The starting design is a 67-residue minibinder that lays its fourth strand alongside a strand of the target, a BYS1 domain protein from Pleosporales, and rests its helix on a patch of tyrosines.

Target sequence: MFAKSLLLTLALAATTLATGQSIIKNKCGFPVWITSVDHEPHPTISLAAGGTWSEPQRYDPATGISIKIGTYEGALYTGGPIIQFAYTAYPPPYIYYDISTSYGYDPKFIGEIIDLSGSATGAPEIVWNGGPESNQNTKAYAGDTDLILTLCA

Starting binder sequence: MKKEVKVKKLSEKEYSFEVFIDGKKIGAMIVDISNPKAIDMELDKYPQTNEEYRIMFELGEEALAKL

The two are predicted to dock like this:
């Protein structure tokens, strides 16, 4: 059991500069609500239709990073459908990433493309075409890359 | 902790690096050597810990370098 939250907080405060960004591009016709979660949830923000949001990539020694995406403000805390953009930027040159869902697939995304790609040439891509892909493996890249999740691509 | 890698050639350019911790397979790195930075990770349990991911990367990369 890793119950050293004070040490994790100090480690987060002392983290080195991230080499890449984790980016969400909302190409949907509706807003989304984003909550970036490491060992604890960070404040939820709204991202308007057509908007772009980003954070510096980070490593939390206790857990991976999971960016939770819902279609209304309270989705995460009321058990609504969530798309999860998971990554960890393990001290360079490794990054692993995946897409998953919690509490079902939000009907607003049915028929839409969800694309997770990297800026680096050769970074493997994850594409959900009209719905979640249940047999996809986690992807990793042995190098630095931005990660771009495009909703309603 | 006892860490092992089994290397399997899947095709002309594709390799699987199966990773074991204490005799238990935790997953595999699958790499096409024509694009060796792009890694497909078959996970035998989910979610894995960050430590298990780190071990997979380090052992898999070490084994890949010896091909």
């Amino acid at each position: 059991m890793f119950a050293k939250s004070l040490l994790l907080t100090l480690a987060l405060a002392a983290t080195t500069l991230a080499t890449g960004q984790s980016i969400i591009k909302n190409k949907c016709g509706f807003p989304v609500w984003i909550t970036s979660v490491d060992h604890e949830p960070h404040p939820t923000i709204s991202l308007a239709a057509g908007g772009t949001w980003s954070e510096p990539q980070r490593y939390d020694p206790a857990t991976g990073i999971s960016i939770k995406i819902g279609t209304y403000e309270g989705a995460l805390y009321t058990g609504g459908p969530i798309i999860q953009f998971a990554y960890t930027a393990y001290p360079p040159p490794y990054i692993y990433y995946d897409i998953s869902t919690s509490y079902g697939y939000d009907p607003k995304f049915i028929g839409e493309i969800i694309d997770l790609s990297g800026s680096a040439t050769g970074a493997p891509e994850i594409v959900w075409n009209g719905g979640p892909e249940s047999n996809q493996n986690t992807k990793a890249y042995a190098g630095d890359t931005d990660l771009i999740l495009t909703l309603c691509a | 902790m006892k860490k092992e890698v089994k290397v399997k050639k899947l095709s002309e350019k594709e390799y699987s690096f199966e990773v074991f911790i204490d005799g238990k397979k935790i997953g595999a790195m699958i790499v096409d050597i024509s694009n060796p930075k792009a890694i497909d990770m078959e996970l035998d349990k989910y979610p894995q810990t960050n430590e298990e991911y780190r071990i997979m990367f380090e052992l898999g990369e070490e084994a890949l370098a010896k091909l």

Binder K37, I39 and M41 form backbone hydrogen bonds with target A142, A140 and T138, while binder D40 makes a salt bridge to target K139. The helix covers target Y90, Y94 and Y96. All structures here are computed, and every gain, loss or absence of change is likewise an estimate rather than a measurement. Each round mutates the best design so far, called the template, and is judged against it.

## Round 1: K37L/F57W

Binder K37, in the loop before the fourth strand, lies against target Y141 and A142, and helix residue F57 rests on target Y94, Y96 and A140. The pair is predicted to be severely damaging. No reliable bound arrangement emerges, so crowding by the larger tryptophan is only a conjecture.

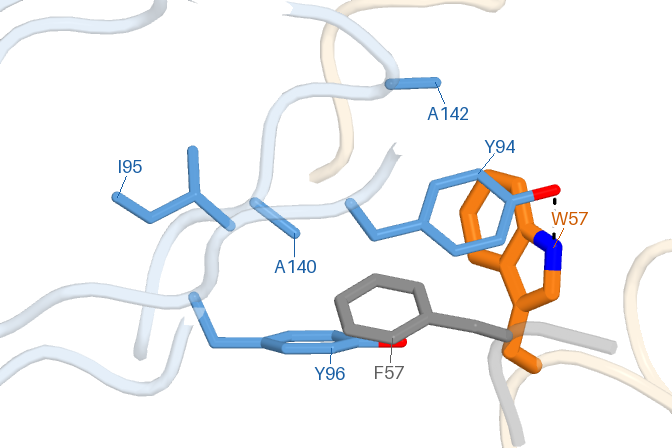
F57W beside target Y94, Y96 and A140, with the old side chain gray, the new one orange and target residues blue. These views use one predicted model apiece and draw its polar contacts as dashes; the text counts only contacts that most of the models share.

## Round 2: K37Y/E42D

Binder K37 again leaves its place by target Y141 and A142, while strand residue E42, which only grazes target N137, is shortened. Predicted binding is sharply reduced. The binder cannot be placed with confidence, and suspicion falls on the loss of K37, shared with round 1.

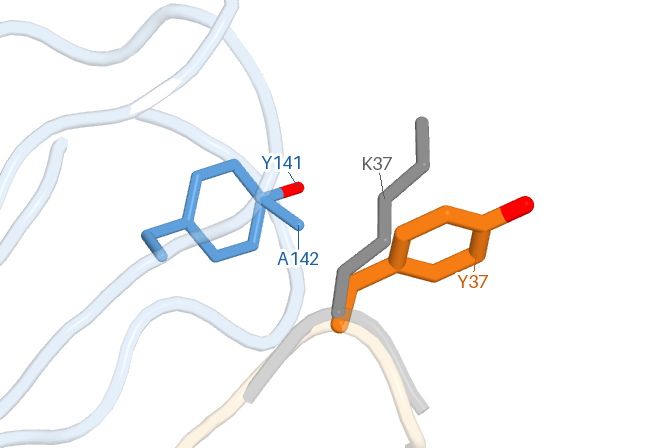
K37Y with target Y141 and A142.

## Round 3: A38G/Y53L

Binder A38 on the fourth strand touches target P124, and helix residue Y53 leans on target Y96. Predicted binding is improved, and this variant becomes the template. G38 makes only glancing contacts, whereas L53 reaches both target Y90 and Y96. Leucine may fit among these rings better than a rigid tyrosine, though either mutation could be responsible.

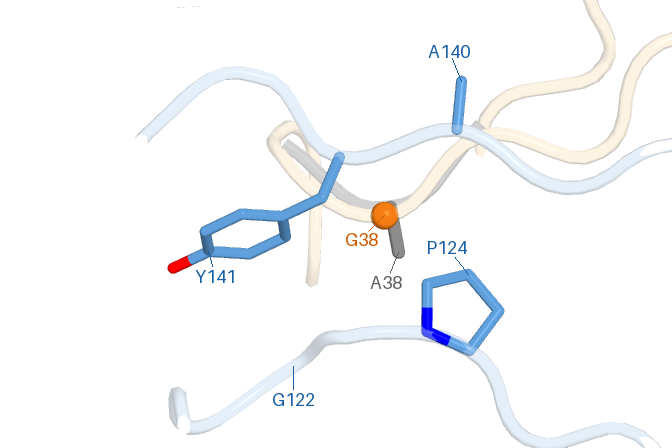
A38G with target G122, P124, A140 and Y141.

## Round 4: Q48L/F57G

Binder Q48 is a loop residue with no lasting hold on the target, while F57 covers target Y94, Y96 and A140. The variant ranks better, and both mutations are carried forward. L48 stays clear of the target, but the backbone of G57 hydrogen bonds to target Y94 and Y96. The backbone of binder L53 also bonds to target Y96, and binder Y46 to target D98. Removing the ring probably lets the helix settle within reach of the tyrosine hydroxyls.

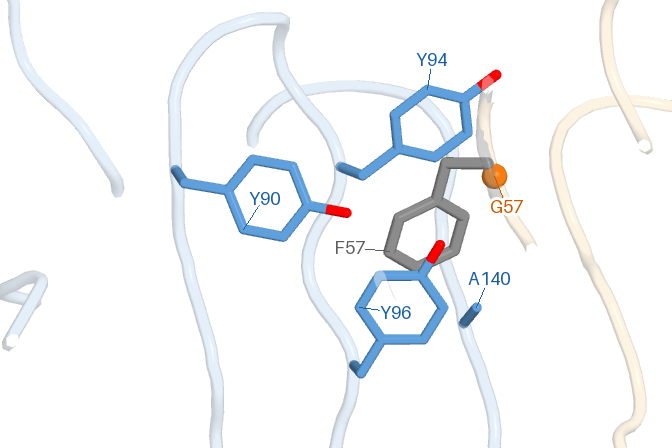
F57G with target Y90, Y94, Y96 and A140.

## Round 5: M41Q/E61Y

Binder M41 nestles against target Y96, T138 and K139, and helix residue E61 hydrogen bonds to target Y94. The variant ranks far worse. Q41 retains only target T138, Y61 lies against target P92 and Y94, and the binder shifts, breaking the bond from its G57 to target Y96. A polar amide may suit the methionine's site poorly, and the added ring may help displace the helix.

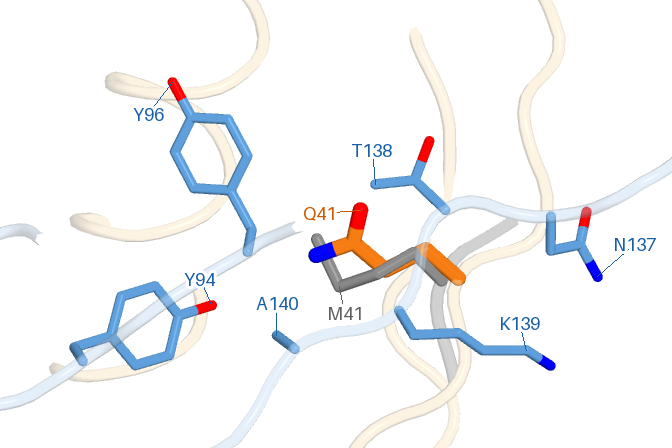
M41Q with target Y96, T138, K139 and A140.

## Round 6: D40P/E61P

Prolines replace binder D40, the salt-bridge partner of target K139, and E61, which bonds to target Y94. The combination is predicted to be very harmful, and yields no dependable model of the complex. Proline lacks an amide hydrogen and restricts the backbone, so it could distort both strand and helix.

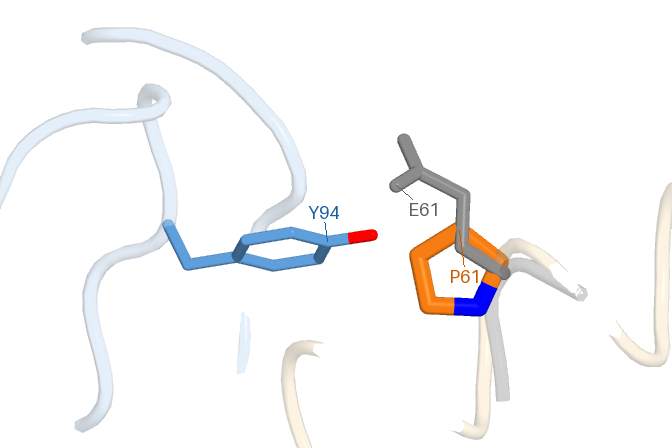
E61P near target Y94, with the variant laid onto the earlier design's pose.

## Round 7: Y46F/G57V

Binder loop residue Y46 bonds to target D98 and touches N135, while the backbone of binder G57 bonds to target Y94 and Y96. Predicted binding is greatly reduced. F46, lacking the hydroxyl, loses its hold, and V57 touches both tyrosines without the hydrogen bonds. Each mutation gives up a polar anchor, which nonpolar contact apparently does not replace.

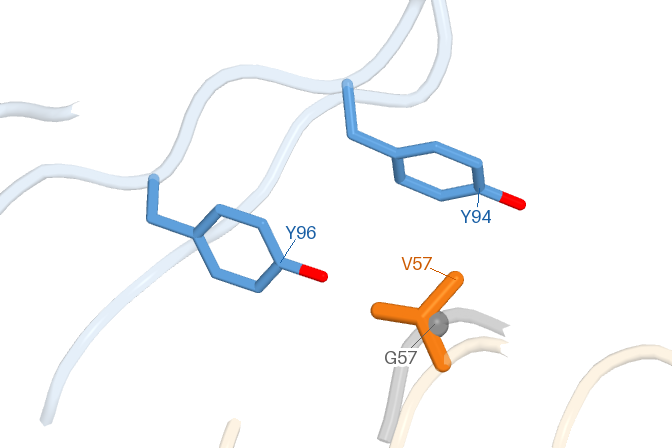
G57V with target Y94 and Y96.

## Round 8: N50L/G57L

Binder N50, early in the helix, bonds to the backbone of target D60, and G57 sits close to target Y94 and Y96. These leucines are predicted to be strongly damaging. L50 touches target Y59, P61 and Y90, and L57 touches Y94, but the hydrogen bonds at both positions vanish, as does that from binder L53 to target Y96. A side chain at 57 again seems to hold the helix away.

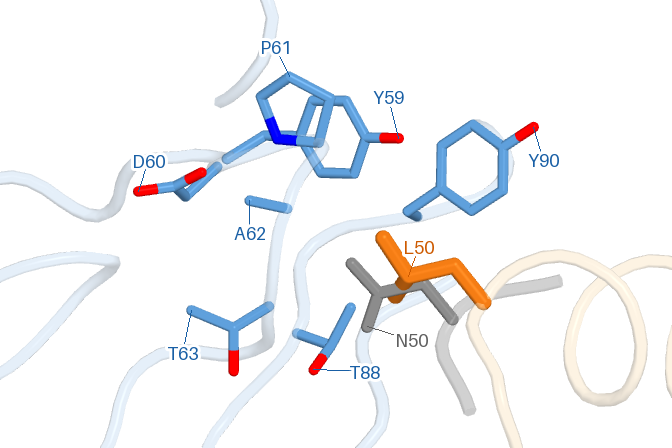
N50L with target Y59, D60, P61 and Y90.

## Round 9: L43V/N50D

Binder strand residue L43 rests on target T138, and N50 bonds to the backbone of target D60. This design ranks worse. V43 no longer reaches the target, and D50 bonds to target Y59 instead. The bonds from binder Y46 to target D98 and binder G57 to target Y96 also go. Aspartate cannot donate a hydrogen bond to a backbone carbonyl, which may be part of the cost.

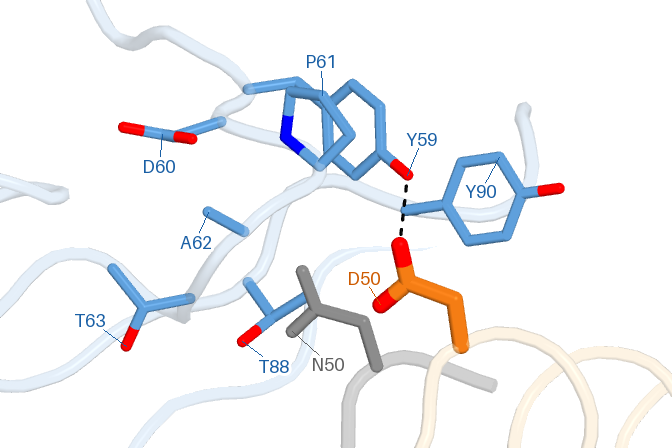
N50D with target Y59, D60, T63 and Y90.

## Round 10: M41L/R54E

Binder M41 contacts target Y96, T138 and K139, and helix residue R54 lies on target Y90. The pair is predicted to be tolerated, with little difference either way, and the template stays. L41 reproduces the methionine's contacts, suggesting that another aliphatic side chain can serve. E54 bonds to target Y90 and touches P91, perhaps offsetting the loss of several other hydrogen bonds along the helix.

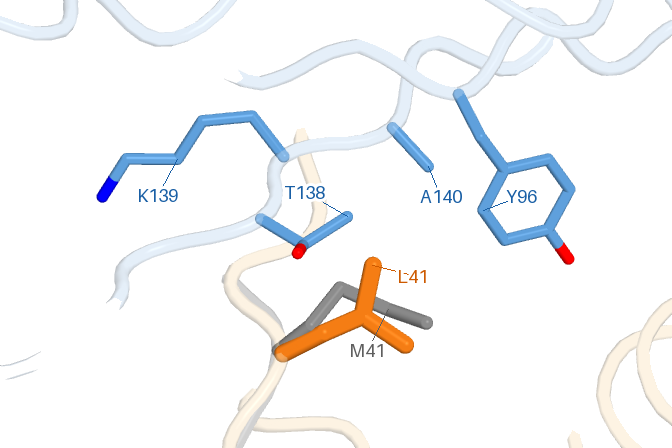
M41L with target Y96, T138, K139 and A140.

## Round 11: L53M/R54F

Binder L53 sits against target T88 and Y96, with backbone bonds to Y90 and Y96, while its neighbor R54 rests on target Y90. Predicted binding is much reduced. M53 keeps most of the leucine's contacts, apart from the bond to target Y90, and F54 touches target Y90 and P91. These modest differences do not explain so large a drop.

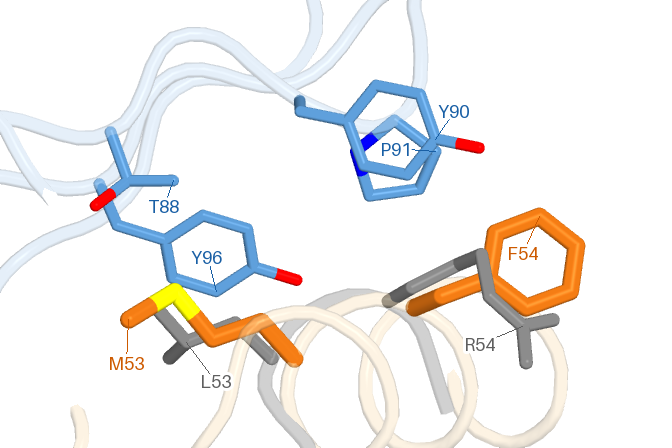
L53M/R54F with target T88, Y90, P91 and Y96.

## Round 12: N35Q/Y46V

Binder loop residue N35 bonds to the backbone of target G122, and Y46 bonds to target D98. The mutations are predicted to be harmful. Q35 still touches target G122 but without the hydrogen bond, and V46 falls out of contact. Both sites probably need a polar group at the proper distance.

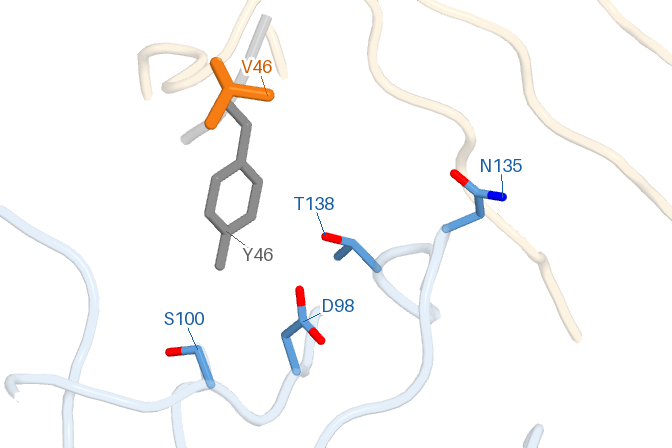
Y46V with target D98, S100, N135 and T138.

## Round 13: K37V/L43Q

These mutations flank the paired strand, where binder K37 meets target Y141 and A142 and binder L43 meets target T138. The variant ranks far worse, and its position on the target is uncertain. This has now happened with leucine, tyrosine and valine at 37, pointing to a need for the long, charged lysine, although each came with a second mutation.

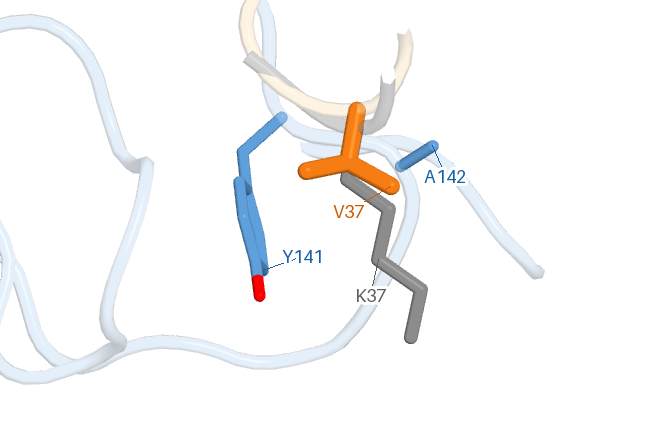
K37V with target Y141 and A142.

## Round 14: L43H/L53Y

Binder L43, on target T138, becomes histidine, and L53, against target T88 and Y96, returns to tyrosine. The result is predicted to be highly damaging. H43 still touches target T138, but Y53 keeps only Y96, losing the T88 contact and the bond to Y90. This agrees with the preference for leucine suggested by round 3, without clearing the histidine.

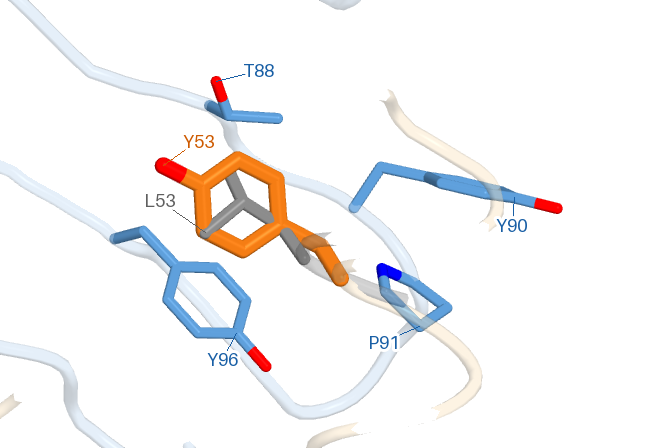
L53Y with target T88, Y90, P91 and Y96.

## Round 15: E18D/E61R

Binder E18, on the second strand, has no regular target partner, while E61 bonds to target Y94. The pair is predicted to be advantageous and enters the template. D18 remains out of contact, R61 only brushes target P92, P93 and Y94, and binder I39 now touches target Y94. The glutamate's hydrogen bond appears dispensable, but the contacts offer no clear reason for the gain.

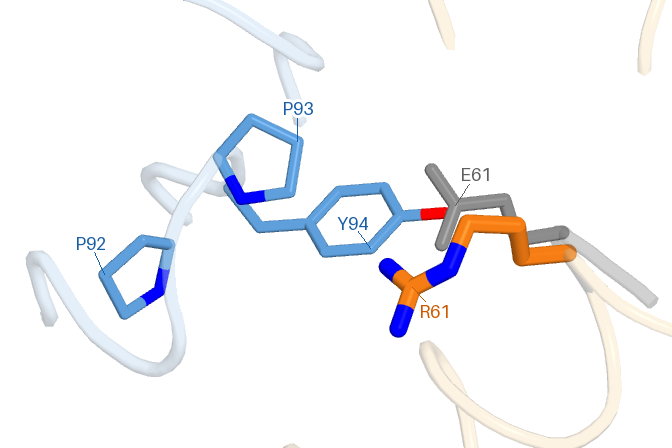
E61R with target P92, P93 and Y94.

## Round 16: Y46E/G60S

Binder Y46 lies against target D98 and bonds to it, whereas helix residue G60 makes no consistent contact. Predicted binding is reduced. E46 finds no stable partner, and S60 just skims target Y94. The likelier culprit is the glutamate, which replaces a hydrogen bond donor with a negative charge near an aspartate.

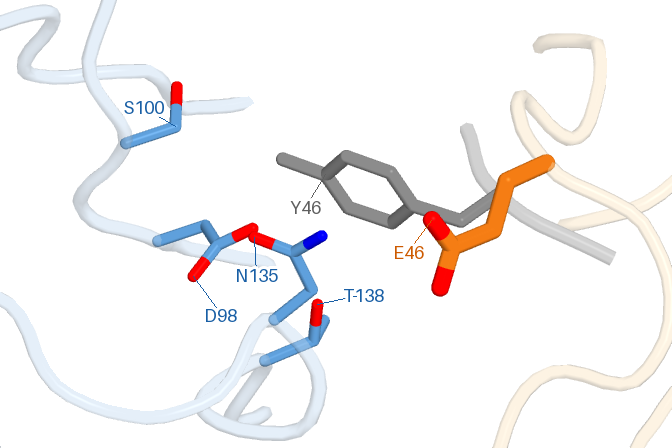
Y46E with target D98, S100, N135 and T138.

## Round 17: M29A/Y46E

Binder M29, on the third strand, touches target Y94, and Y46 again gives up its bond to target D98. This combination ranks far worse. A29 is out of reach of the target, E46 turns to bond with target Q136, and binder L53 loses target T88. The new bond seems a poor substitute, since every replacement of Y46 has accompanied a predicted loss.

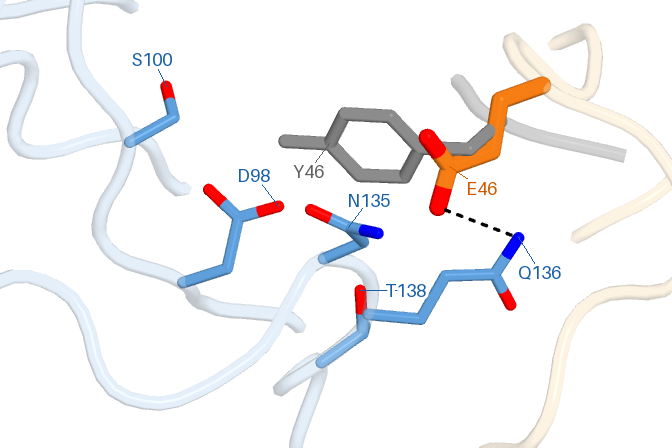
Y46E with target D98, N135, Q136 and T138.

## Round 18: L53Q/R61F

Binder L53 contacts target T88 and Y96, and R61 lightly touches target P92, P93 and Y94. The pair is predicted to be very harmful. Q53 bonds to target T88 and F61 lies against target Y94 and A142, while binder I39 loses target Y94. An amide may be too polar for the leucine's site, and a ring at 61 may intrude, as suspected in round 5.

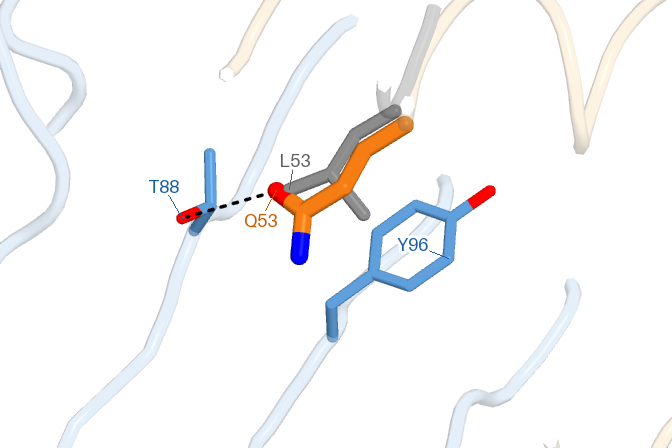
L53Q with target T88 and Y96.

## Round 19: M29A/G60S

Binder M29, which touches target Y94, is trimmed, and G60, with no persistent contact, gains a small side chain. Together they are predicted to be helpful, and both are kept. A29 loses its contact and S60 grazes target Y94, while binder I39 reaches target Y141 and binder N50 adds bonds to the backbone of target T63 and G64. The binder may be seating slightly differently. Each mutation ranked worse when paired with Y46E, which further implicates that glutamate.

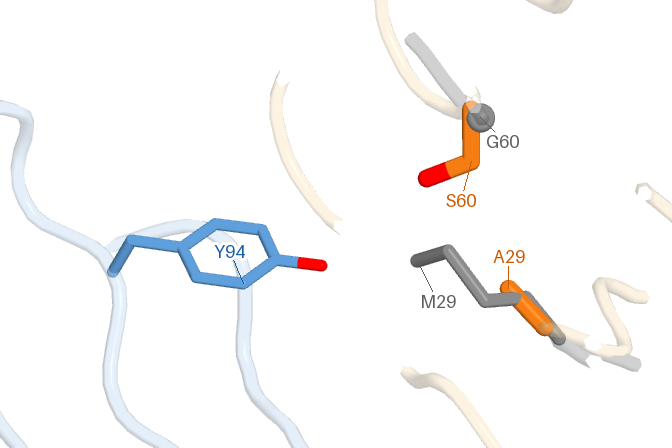
M29A/G60S with target Y94.

## The resulting design

The round 19 design is the best overall and ranks far better than the start, with a confidently predicted interface. It carries E18D/M29A/A38G/Q48L/Y53L/F57G/G60S/E61R.

Final binder sequence: MKKEVKVKKLSEKEYSFDVFIDGKKIGAAIVDISNPKGIDMELDKYPLTNEELRIMGELSREALAKL

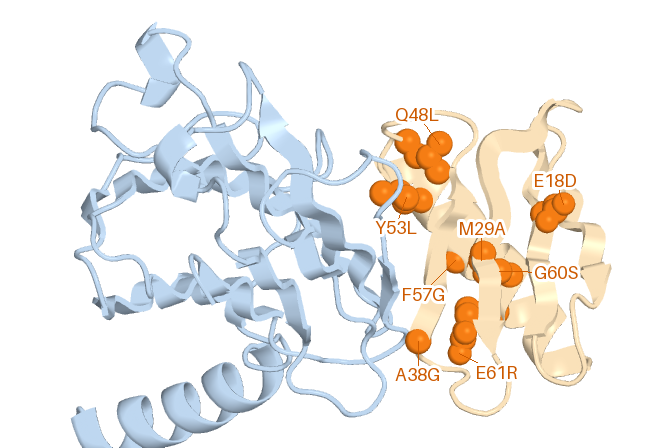
The whole final complex, with the target pale blue, the binder pale orange and side chains that differ from the start as orange spheres.

## What the target asks of a binder

The predictions favor a binder strand paired with target T138, A140 and A142. Along it they favor lysine at binder position 37, isoleucine at 39, an aspartate at 40 facing target K139, methionine or leucine at 41, and leucine at 43. Polar anchors surround this strand: binder N35 to the backbone of target G122, binder Y46 to target D98, and binder N50 to the target loop from D60 to G64.

Over target Y90, Y94 and Y96, the predictions favor a helix that approaches closely, with leucine at binder position 53 and glycine at 57 leaving the backbone accessible to the tyrosines. Position 54 appears to accept arginine or glutamate, and arginine does well at 61.

They disfavor bulk at binder position 57, rings at 53 or 61, glutamine at 41 or 53, prolines in the strand and helix, and replacement of K37, Y46 or N50. Because all mutations came in pairs, these preferences are inferences, firmest where several rounds agree.